Biochemist: The target is the molecular chaperone Tir: MSENFKKVKAFLQELEYTILQENSDEELFVVEKDDAGITNLIIDCEDPIVIIEGVLFDVKTKTTELFESLLKKNREIIHGAFVLDETGTKVFFRDTLQLENLDLNELEASLNSLELLLSEYATEIIEFSK

The starting antibody Fv, numbered sequentially along each chain, is: VH: QVQLKQSDAELVKPGASVKISCKASGYEFTIYAMHWVKQKPEQGLDWIGYIKARRGRAKYNEKFKDKVTLTADKSSSTASMHLNSLTSEDSAVYFCKRSEDPKDYWGQGTTLTVSS VL: DILMTQSHKFMSTSVGDRVSITCKASQDVEDELAWYQQKPGRSPKVLIYSASTRSTGVPDRFTGSGSGTDFTLTISNVQSEDLTDYFCQQDYSKPRTFGVGTKLELK

In silico complex, binder last:
Amino acid sequence: MSENFKKVKAFLQELEYTILQENSDEELFVVEKDDAGITNLIIDCEDPIVIIEGVLFDVKTKTTELFESLLKKNREIIHGAFVLDETGTKVFFRDTLQLENLDLNELEASLNSLELLLSEYATEIIEFSK
Amino acid sequence: QVQLKQSDAELVKPGASVKISCKASGYEFTIYAMHWVKQKPEQGLDWIGYIKARRGRAKYNEKFKDKVTLTADKSSSTASMHLNSLTSEDSAVYFCKRSEDPKDYWGQGTTLTVSS
Amino acid sequence: DILMTQSHKFMSTSVGDRVSITCKASQDVEDELAWYQQKPGRSPKVLIYSASTRSTGVPDRFTGSGSGTDFTLTISNVQSEDLTDYFCQQDYSKPRTFGVGTKLELK
Repeated sequence: MSENFKKVKAFLQELEYTILQENSDEELFVVEKDDAGITNLIIDCEDPIVIIEGVLFDVKTKTTELFESLLKKNREIIHGAFVLDETGTKVFFRDTLQLENLDLNELEASLNSLELLLSEYATEIIEFSK
Repeated sequence: QVQLKQSDAELVKPGASVKISCKASGYEFTIYAMHWVKQKPEQGLDWIGYIKARRGRAKYNEKFKDKVTLTADKSSSTASMHLNSLTSEDSAVYFCKRSEDPKDYWGQGTTLTVSS
Repeated sequence: DILMTQSHKFMSTSVGDRVSITCKASQDVEDELAWYQQKPGRSPKVLIYSASTRSTGVPDRFTGSGSGTDFTLTISNVQSEDLTDYFCQQDYSKPRTFGVGTKLELK
């Protein structure tokens, strides 16, 4: 188990995330924070970066209006972004941070951005998933 | 239920290349590494390496680094091992396995025979 | 690479007996050792992980012990289905390495 993986674990615990899965060979966590609406969030240590990824919704109908709306919302997101999967059928939150000298504040800022995104766009995410 | 289904046995000529596949089901393919193991008759097991499907990042036992290429296809939940420049020393049973104790899952094995 | 040594390739026993299979690591692997059972033509099956923790569904007659460099798999009340191959594997350092195995045979 790498020192960076142990460090990220300690940060997640300090931020009161529940670790659902800890895969030490893959250097990956699956986490949740129920009171923030975060479920099955992936924290993936891929030296030299950590990748934070969570599925937000499935795309039922691909439209220019949907994708334009998501791209415009990305201007308002402080850390991370709405992204599509390779097939264009799922929308994710995704952020990447450098592992070198990663501190609690940096990880917290990325996770708080997701928390804010979910609280601010909850209604629209529900409508987009219909 | 977790299952790892490997491709059928292969009979190939020296100098050729071969692809052995491992189709995963019953779990989230992208959060577990897929490991590959070689077993020759009457010999121990050799760990070949693993691949992490999320980004296709592979790590290899140095012994196999020039022989093997590991790939993963997230859309089909299939990991594959490519062996190049085959010799009789590559004749073996090859297993895929999902990592993580306590739930250690193995494919059924793929027999590779390299014969002229 | 960490060499895993099983001193006996073959061990003879009788149904109902108690047998111990040993495994020695060339360096300290803490408790990061697993024991596997493999029947002919089948894939390996984990019996014990973390030196002493029995995997789900493994009978109580299988017991793992040891730490550091010296490890033992003990089978009490040997059954006929237990007469097969057993090997250890360390998960402490890459590359992960295996013992060559011990075949348990009917006396």

Structural biologist: All structures and effects on binding here come from computational prediction, not laboratory measurement.

Biochemist: The first step is VH R55W/D101N. VH Arg55 rests against Tir Glu46 and Ile51, while VH Asp101 has no steady contact. Which way, if any, would binding move?

Structural biologist: Downward, by prediction. No reliable pose emerges to explain why, and the starting design remains the template.

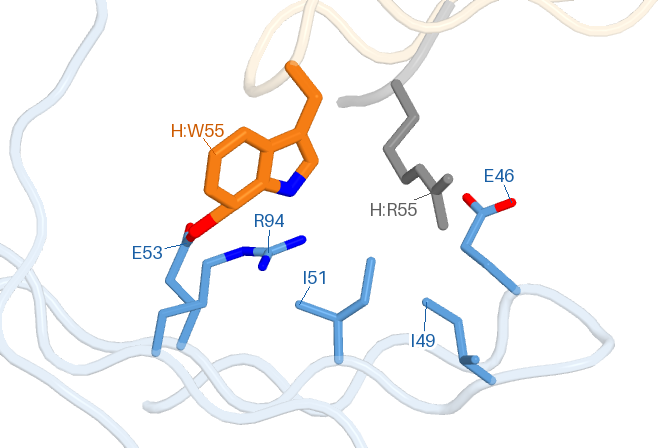
VH R55W near Tir Glu46, Ile49 and Ile51, with the old side chain gray, the new one orange and target residues blue. The close-ups each come from a single predicted structure, whose polar contacts are dashed; some don't hold up in repeat predictions, and the text doesn't count them.

Biochemist: How does VH I31L/R55W change affinity? VH Ile31 touches Tir Leu28 and Val30, and its backbone hydrogen-bonds to Asn23.

Structural biologist: The prediction raises it, making this the template. VH Leu31 keeps that bond and touches Tir Val30 and Ile42; VH Trp55 meets Tir Ile51 and hydrogen-bonds to Asp44. Better hydrophobic packing may explain the gain.

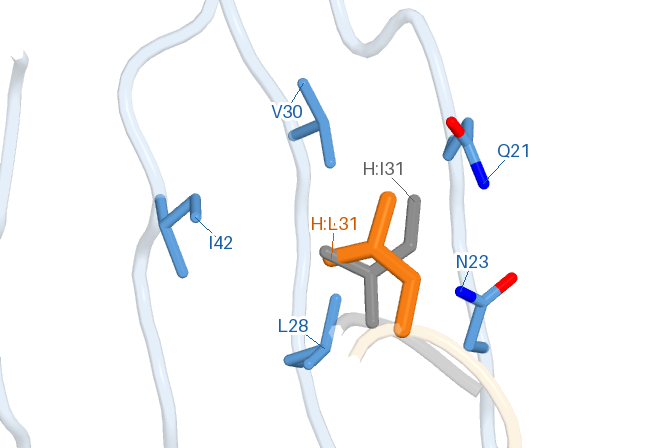
VH I31L near Tir Asn23, Leu28, Val30 and Ile42.

Biochemist: Does VH I51E/E100K improve binding? VH Ile51 makes no steady contact, and VH Glu100 grazes Tir Glu22, Asn23 and Asp25.

Structural biologist: No, predicted binding is far worse, with no dependable pose. Charging a normally inward-facing isoleucine position might disturb the fold, but either mutation could be responsible.

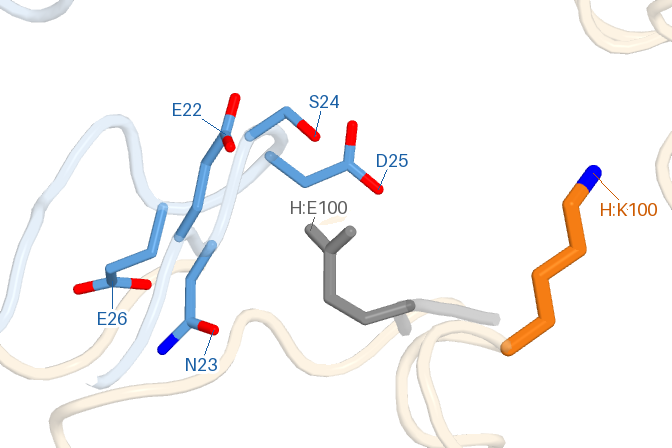
VH E100K, overlaid on the template's pose, near Tir Glu22, Asn23 and Asp25.

Biochemist: Is VH L31F/S99K likely to reinforce the interaction? VH Leu31 contacts Tir Asn23, Val30 and Ile42, and VH Ser99 touches Tir Asp25.

Structural biologist: Yes, greatly in the model, and both mutations carry forward. The pose shifts: VH Phe31 covers Tir Ile42, Glu53, Gly54, Val55 and Phe92, while VH Glu28 gains Tir Lys90 and Phe92. VH Lys99 only brushes the target. The ring plausibly suits this largely nonpolar strand surface, though its effect isn't isolated.

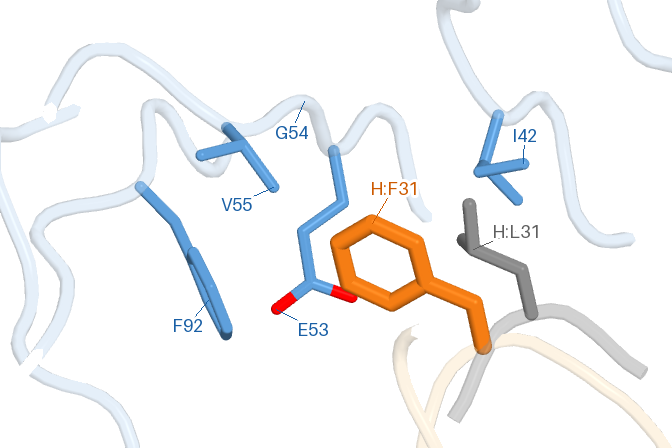
VH L31F, with the old binder overlaid on the new pose, near Tir Ile42, Val55 and Phe92.

Biochemist: Does VH E28D with VL K94L make the binder stick better? VH Glu28 salt-bridges Tir Lys90, and VL Lys94 salt-bridges Tir Asp25.

Structural biologist: No, computed binding falls sharply, and the pose is uncertain. Shortening one side chain and uncharging the other could cost both bridges.

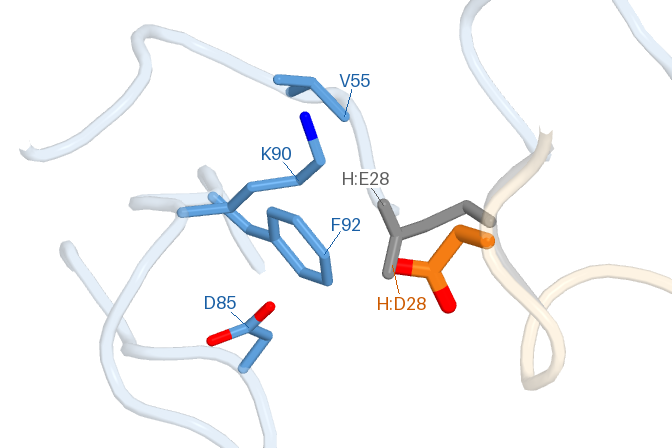
VH E28D near Tir Asp85, Lys90 and Phe92.

Biochemist: Where would VH E28L/R98Y move binding? VH Glu28 contacts Tir Lys90 and Phe92, while VH Arg98 skims Tir Gln21.

Structural biologist: Far downward in the prediction, without a convincing pose. Leucine cannot form a salt bridge, and tyrosine might reshape the base of CDR-H3.

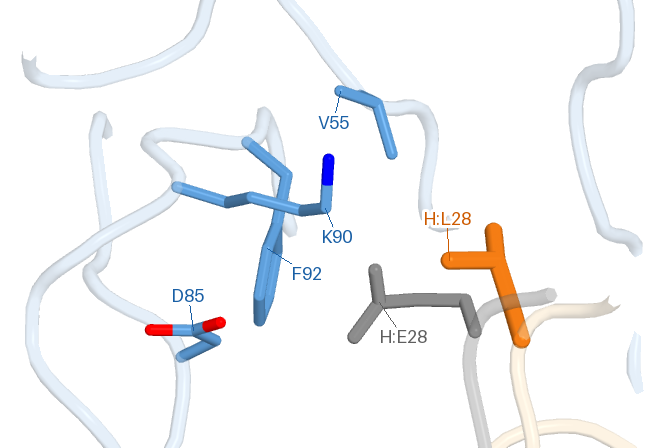
VH E28L near Tir Val55, Lys90 and Phe92.

Biochemist: VL Arg96 lies against Tir Asp25 and salt-bridges it. What does VL R96F do to affinity?

Structural biologist: It is expected to raise it, and joins the template. VL Phe96 still touches Tir Asp25, VH Lys99 settles against Tir Asn23 and Asp25, and the VH Ala33 backbone bonds to Tir Glu26. Removing the arginine may let the lysine take over as the aspartate's partner.

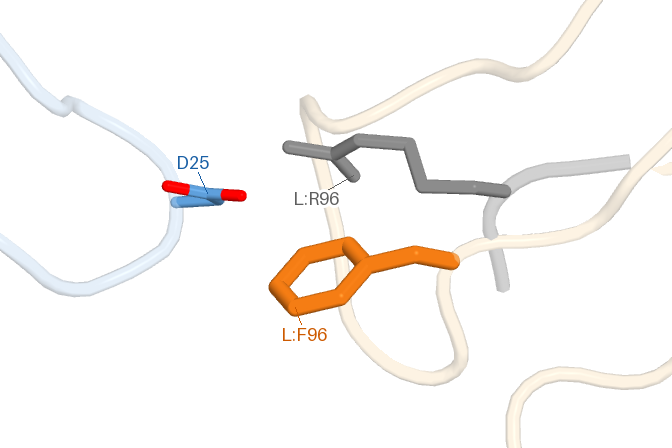
VL R96F beside Tir Asp25.

Biochemist: Does VH F31L/A33G/K99Q improve binding? VH Phe31 covers Tir's Ile42 patch, VH Ala33 meets Tir Glu26, and VH Lys99 salt-bridges Tir Asp25.

Structural biologist: No, modelled binding is much worse. In a shifted pose, VH Leu31 reaches only Tir Val30 and Ile42, VH Gly33 keeps just its backbone bond, and VH Gln99 hydrogen-bonds to Tir Asn23 and Asp25. Lost packing and charge may both matter.

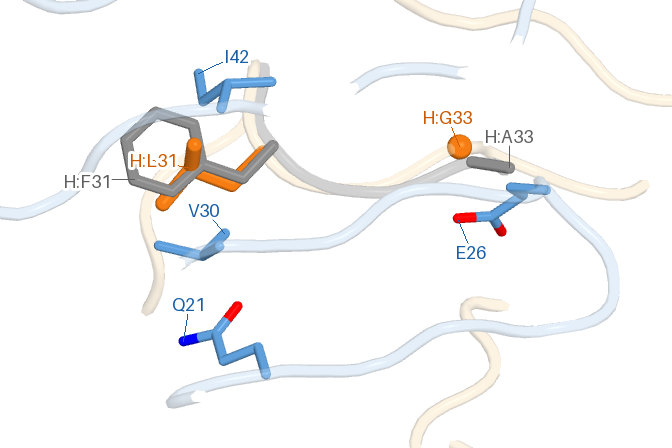
VH F31L/A33G, with the old binder overlaid on the new pose, near Tir Glu26, Val30 and Ile42.

Biochemist: Would VH A33G with VL E32R/D91T reinforce the interaction? VH Ala33 touches Tir Glu26, VL Glu32 hydrogen-bonds to Tir Ser24, and VL Asp91 abuts Tir Asp25.

Structural biologist: No, it is predicted to be badly undermined. VL Arg32 salt-bridges Tir Glu22 and VL Thr91 removes a like-charge pairing, but VH Gly33 and Glu28 lose packing. These mixed changes don't explain so large a drop.

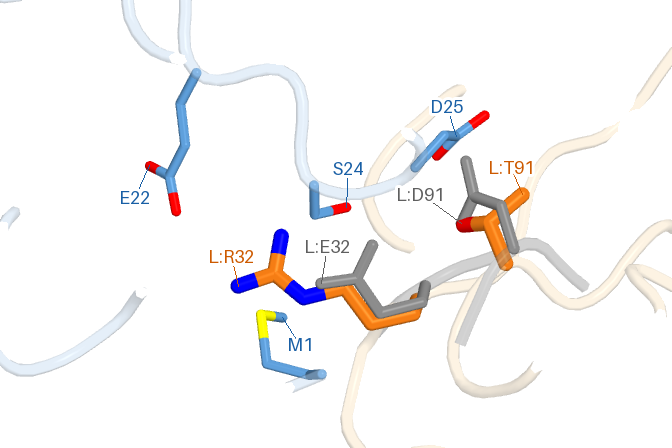
VL E32R/D91T near Tir Met1, Glu22, Ser24 and Asp25.

Biochemist: Does the binder hold better with VH R57D/K99Y? VH Arg57 salt-bridges Tir Glu46 and bonds to the Asp47 backbone; VH Lys99 pairs with Tir Asp25.

Structural biologist: No, expected binding is far weaker, and no pose is trustworthy. Removing two positive charges and adding a negative one probably suits this acidic surface poorly.

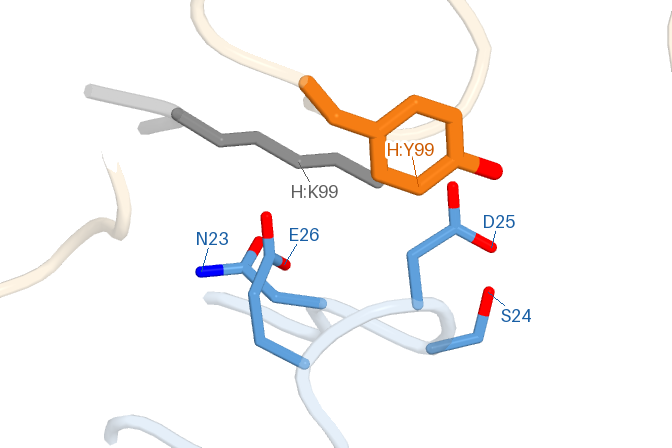
VH K99Y near Tir Asn23, Asp25 and Glu26.

Biochemist: In what direction would VH K99Q alone move binding, given the lysine's contacts with Tir Asn23 and Asp25?

Structural biologist: Steeply downward, in the model. VH Gln99 offers Tir Asp25 a hydrogen bond instead of a salt bridge, and VH Glu28 loses Tir Lys90 and Phe92. The positive charge appears to anchor the wider interface.

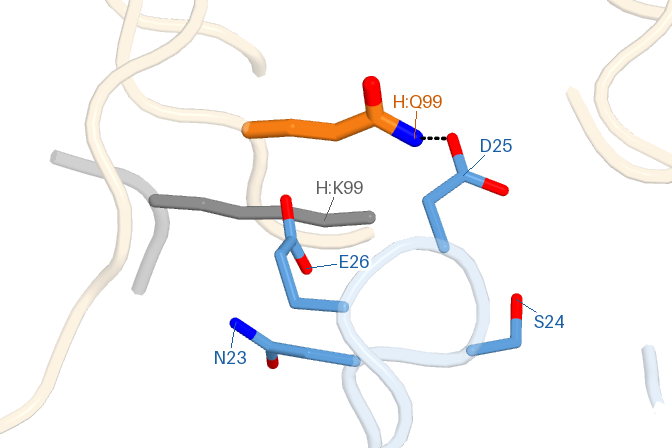
VH K99Q near Tir Asn23, Ser24 and Asp25.

Biochemist: How does VH E100K with VL D91T change affinity? VH Glu100 grazes Tir Gln21, and VL Asp91 sits against Tir Asp25.

Structural biologist: It lowers predicted affinity. Both replacements keep those contacts, but VH Ala33 loses its bond to Tir Glu26 amid other rearrangements. The charge changes look favorable, so the cause is unclear.

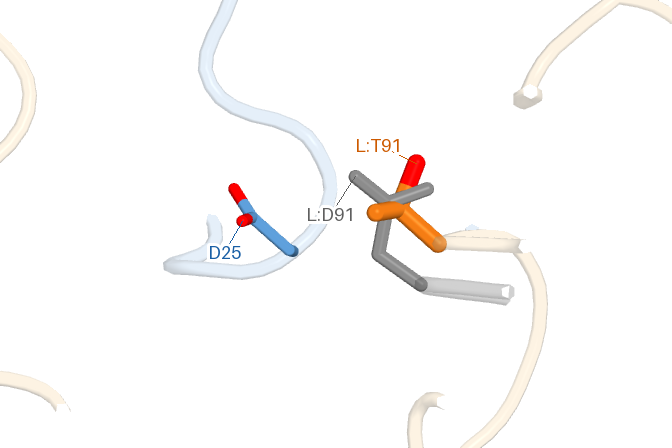
VL D91T beside Tir Asp25.

Biochemist: Does VH E28D/R57I improve binding? VH Glu28 engages Tir Lys90 and Phe92, and VH Arg57 engages Tir Glu46 and Asp47.

Structural biologist: No, the prediction is roughly neutral, so the template stays. VH Asp28 has no steady contact, and VH Ile57 leans on Tir Glu46. The pose shifts, bringing VH Phe31 to Tir Gln21 and Asn40, which may offset the lost bridges.

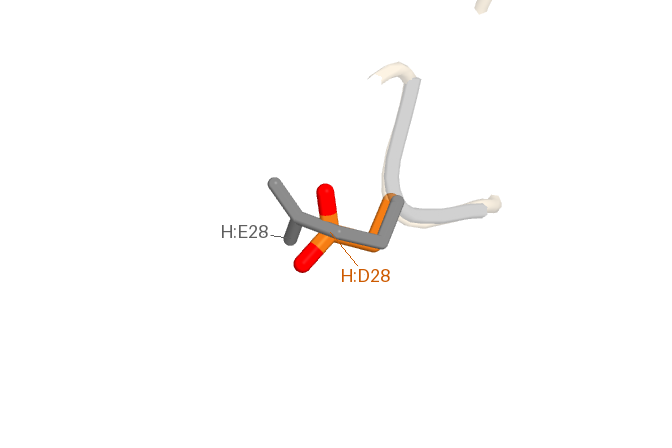
VH E28D, with the old binder overlaid on the new pose and no target residue close enough to draw.

Biochemist: Is VH E100A/D101N with VL E32R likely to reinforce the interaction? Both VH acids barely reach Tir around Gln21, and VL Glu32 bonds to Tir Ser24.

Structural biologist: Yes, the model favors it, and it becomes the template. VH Asn101 hydrogen-bonds to Tir Asn23, VL Arg32 and Tyr92 touch Tir Met1, and the VL Asp91 backbone bonds to Tir Ser24. VH Ala100 stays peripheral. Shedding three acids probably eases repulsion, though no single mutation can be credited.

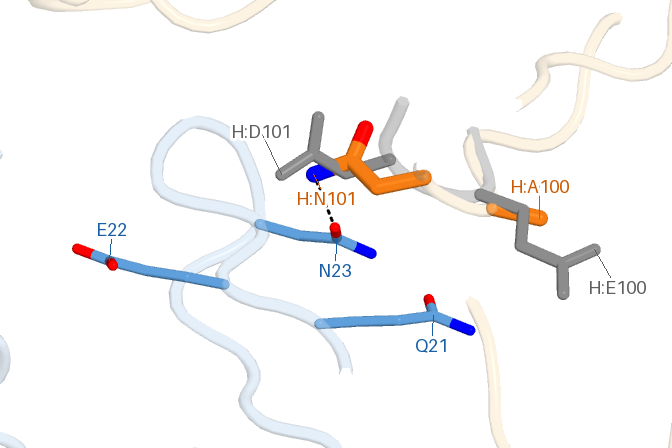
VH E100A/D101N near Tir Gln21, Glu22 and Asn23.

Biochemist: Does VH R54L with VL E30W/S93Y make it stick better? VH Arg54 salt-bridges Tir Asp44 and Glu53, VL Glu30 pairs with Tir Lys6, and VL Ser93 brushes Tir Met1.

Structural biologist: No, computed binding is much worse, with no clear pose. Giving up those salt bridges is a plausible cause.

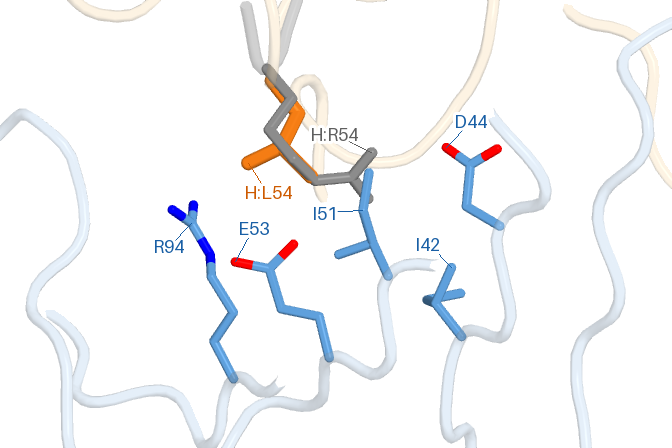
VH R54L, overlaid on the template's pose, near Tir Asp44, Ile51 and Glu53.

Biochemist: Which way would VH F31L/K99Q with VL R32A move binding? The old residues contact Tir's Ile42 patch, Asp25 and Met1, respectively.

Structural biologist: Far downward, by prediction. The pose shifts, leaving VH Leu31 on Tir Asn40, VH Gln99 hydrogen-bonded to Tir Asp25 and VL Ala32 without steady contact. VH Glu28 again loses its partners, echoing VH K99Q alone, so the missing lysine probably contributes.

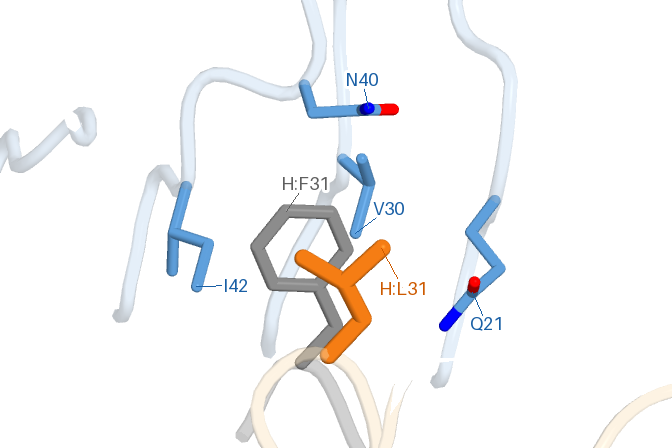
VH F31L, with the old binder overlaid on the new pose, near Tir Val30, Asn40 and Ile42.

Biochemist: Which design comes out best overall?

Structural biologist: The one with VH I31F/R55W/S99K/E100A/D101N and VL E32R/R96F, predicted to bind far better than the start, with a confidently modelled interface: VH: QVQLKQSDAELVKPGASVKISCKASGYEFTFYAMHWVKQKPEQGLDWIGYIKARWGRAKYNEKFKDKVTLTADKSSSTASMHLNSLTSEDSAVYFCKRKANPKDYWGQGTTLTVSS VL: DILMTQSHKFMSTSVGDRVSITCKASQDVEDRLAWYQQKPGRSPKVLIYSASTRSTGVPDRFTGSGSGTDFTLTISNVQSEDLTDYFCQQDYSKPFTFGVGTKLELK

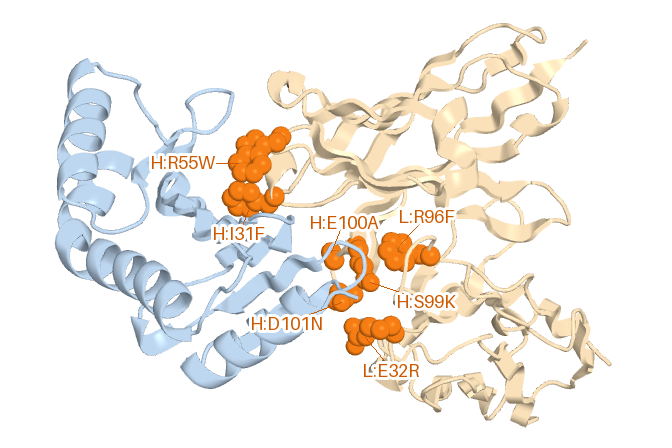
The whole complex, with Tir pale blue, the binder pale orange and side chains that differ from the start as orange spheres.

Biochemist: What does this target want from a binder?

Structural biologist: The predictions favor positive charges placed against its acids. VH Lys99 on Tir Asp25 has the clearest support, while VH Lys52, Arg54 and Arg57 engage the cluster of Tir Asp44, Glu46 and Glu53. They also favor aromatics: VH Phe31 on Tir Ile42, Val55 and Phe92, VH Trp55 on Tir Ile49 and Ile51, and VL Phe96 beside Tir Asp25. VH Ala33 holds Tir Glu26, and VH Glu28 pairs with Tir Lys90, although one shifted pose manages without it. Neutral residues at VH 100 and 101 do well together with VL Arg32.

The predictions argue against replacing VH Lys99 or adding positive charge indiscriminately. VH F31L, A33G and E100K and VL D91T appear only in losing combinations, so they are suspect, though never isolated. Context matters too: VH R55W and D101N lose as a pair early on, yet both belong to the best predicted design.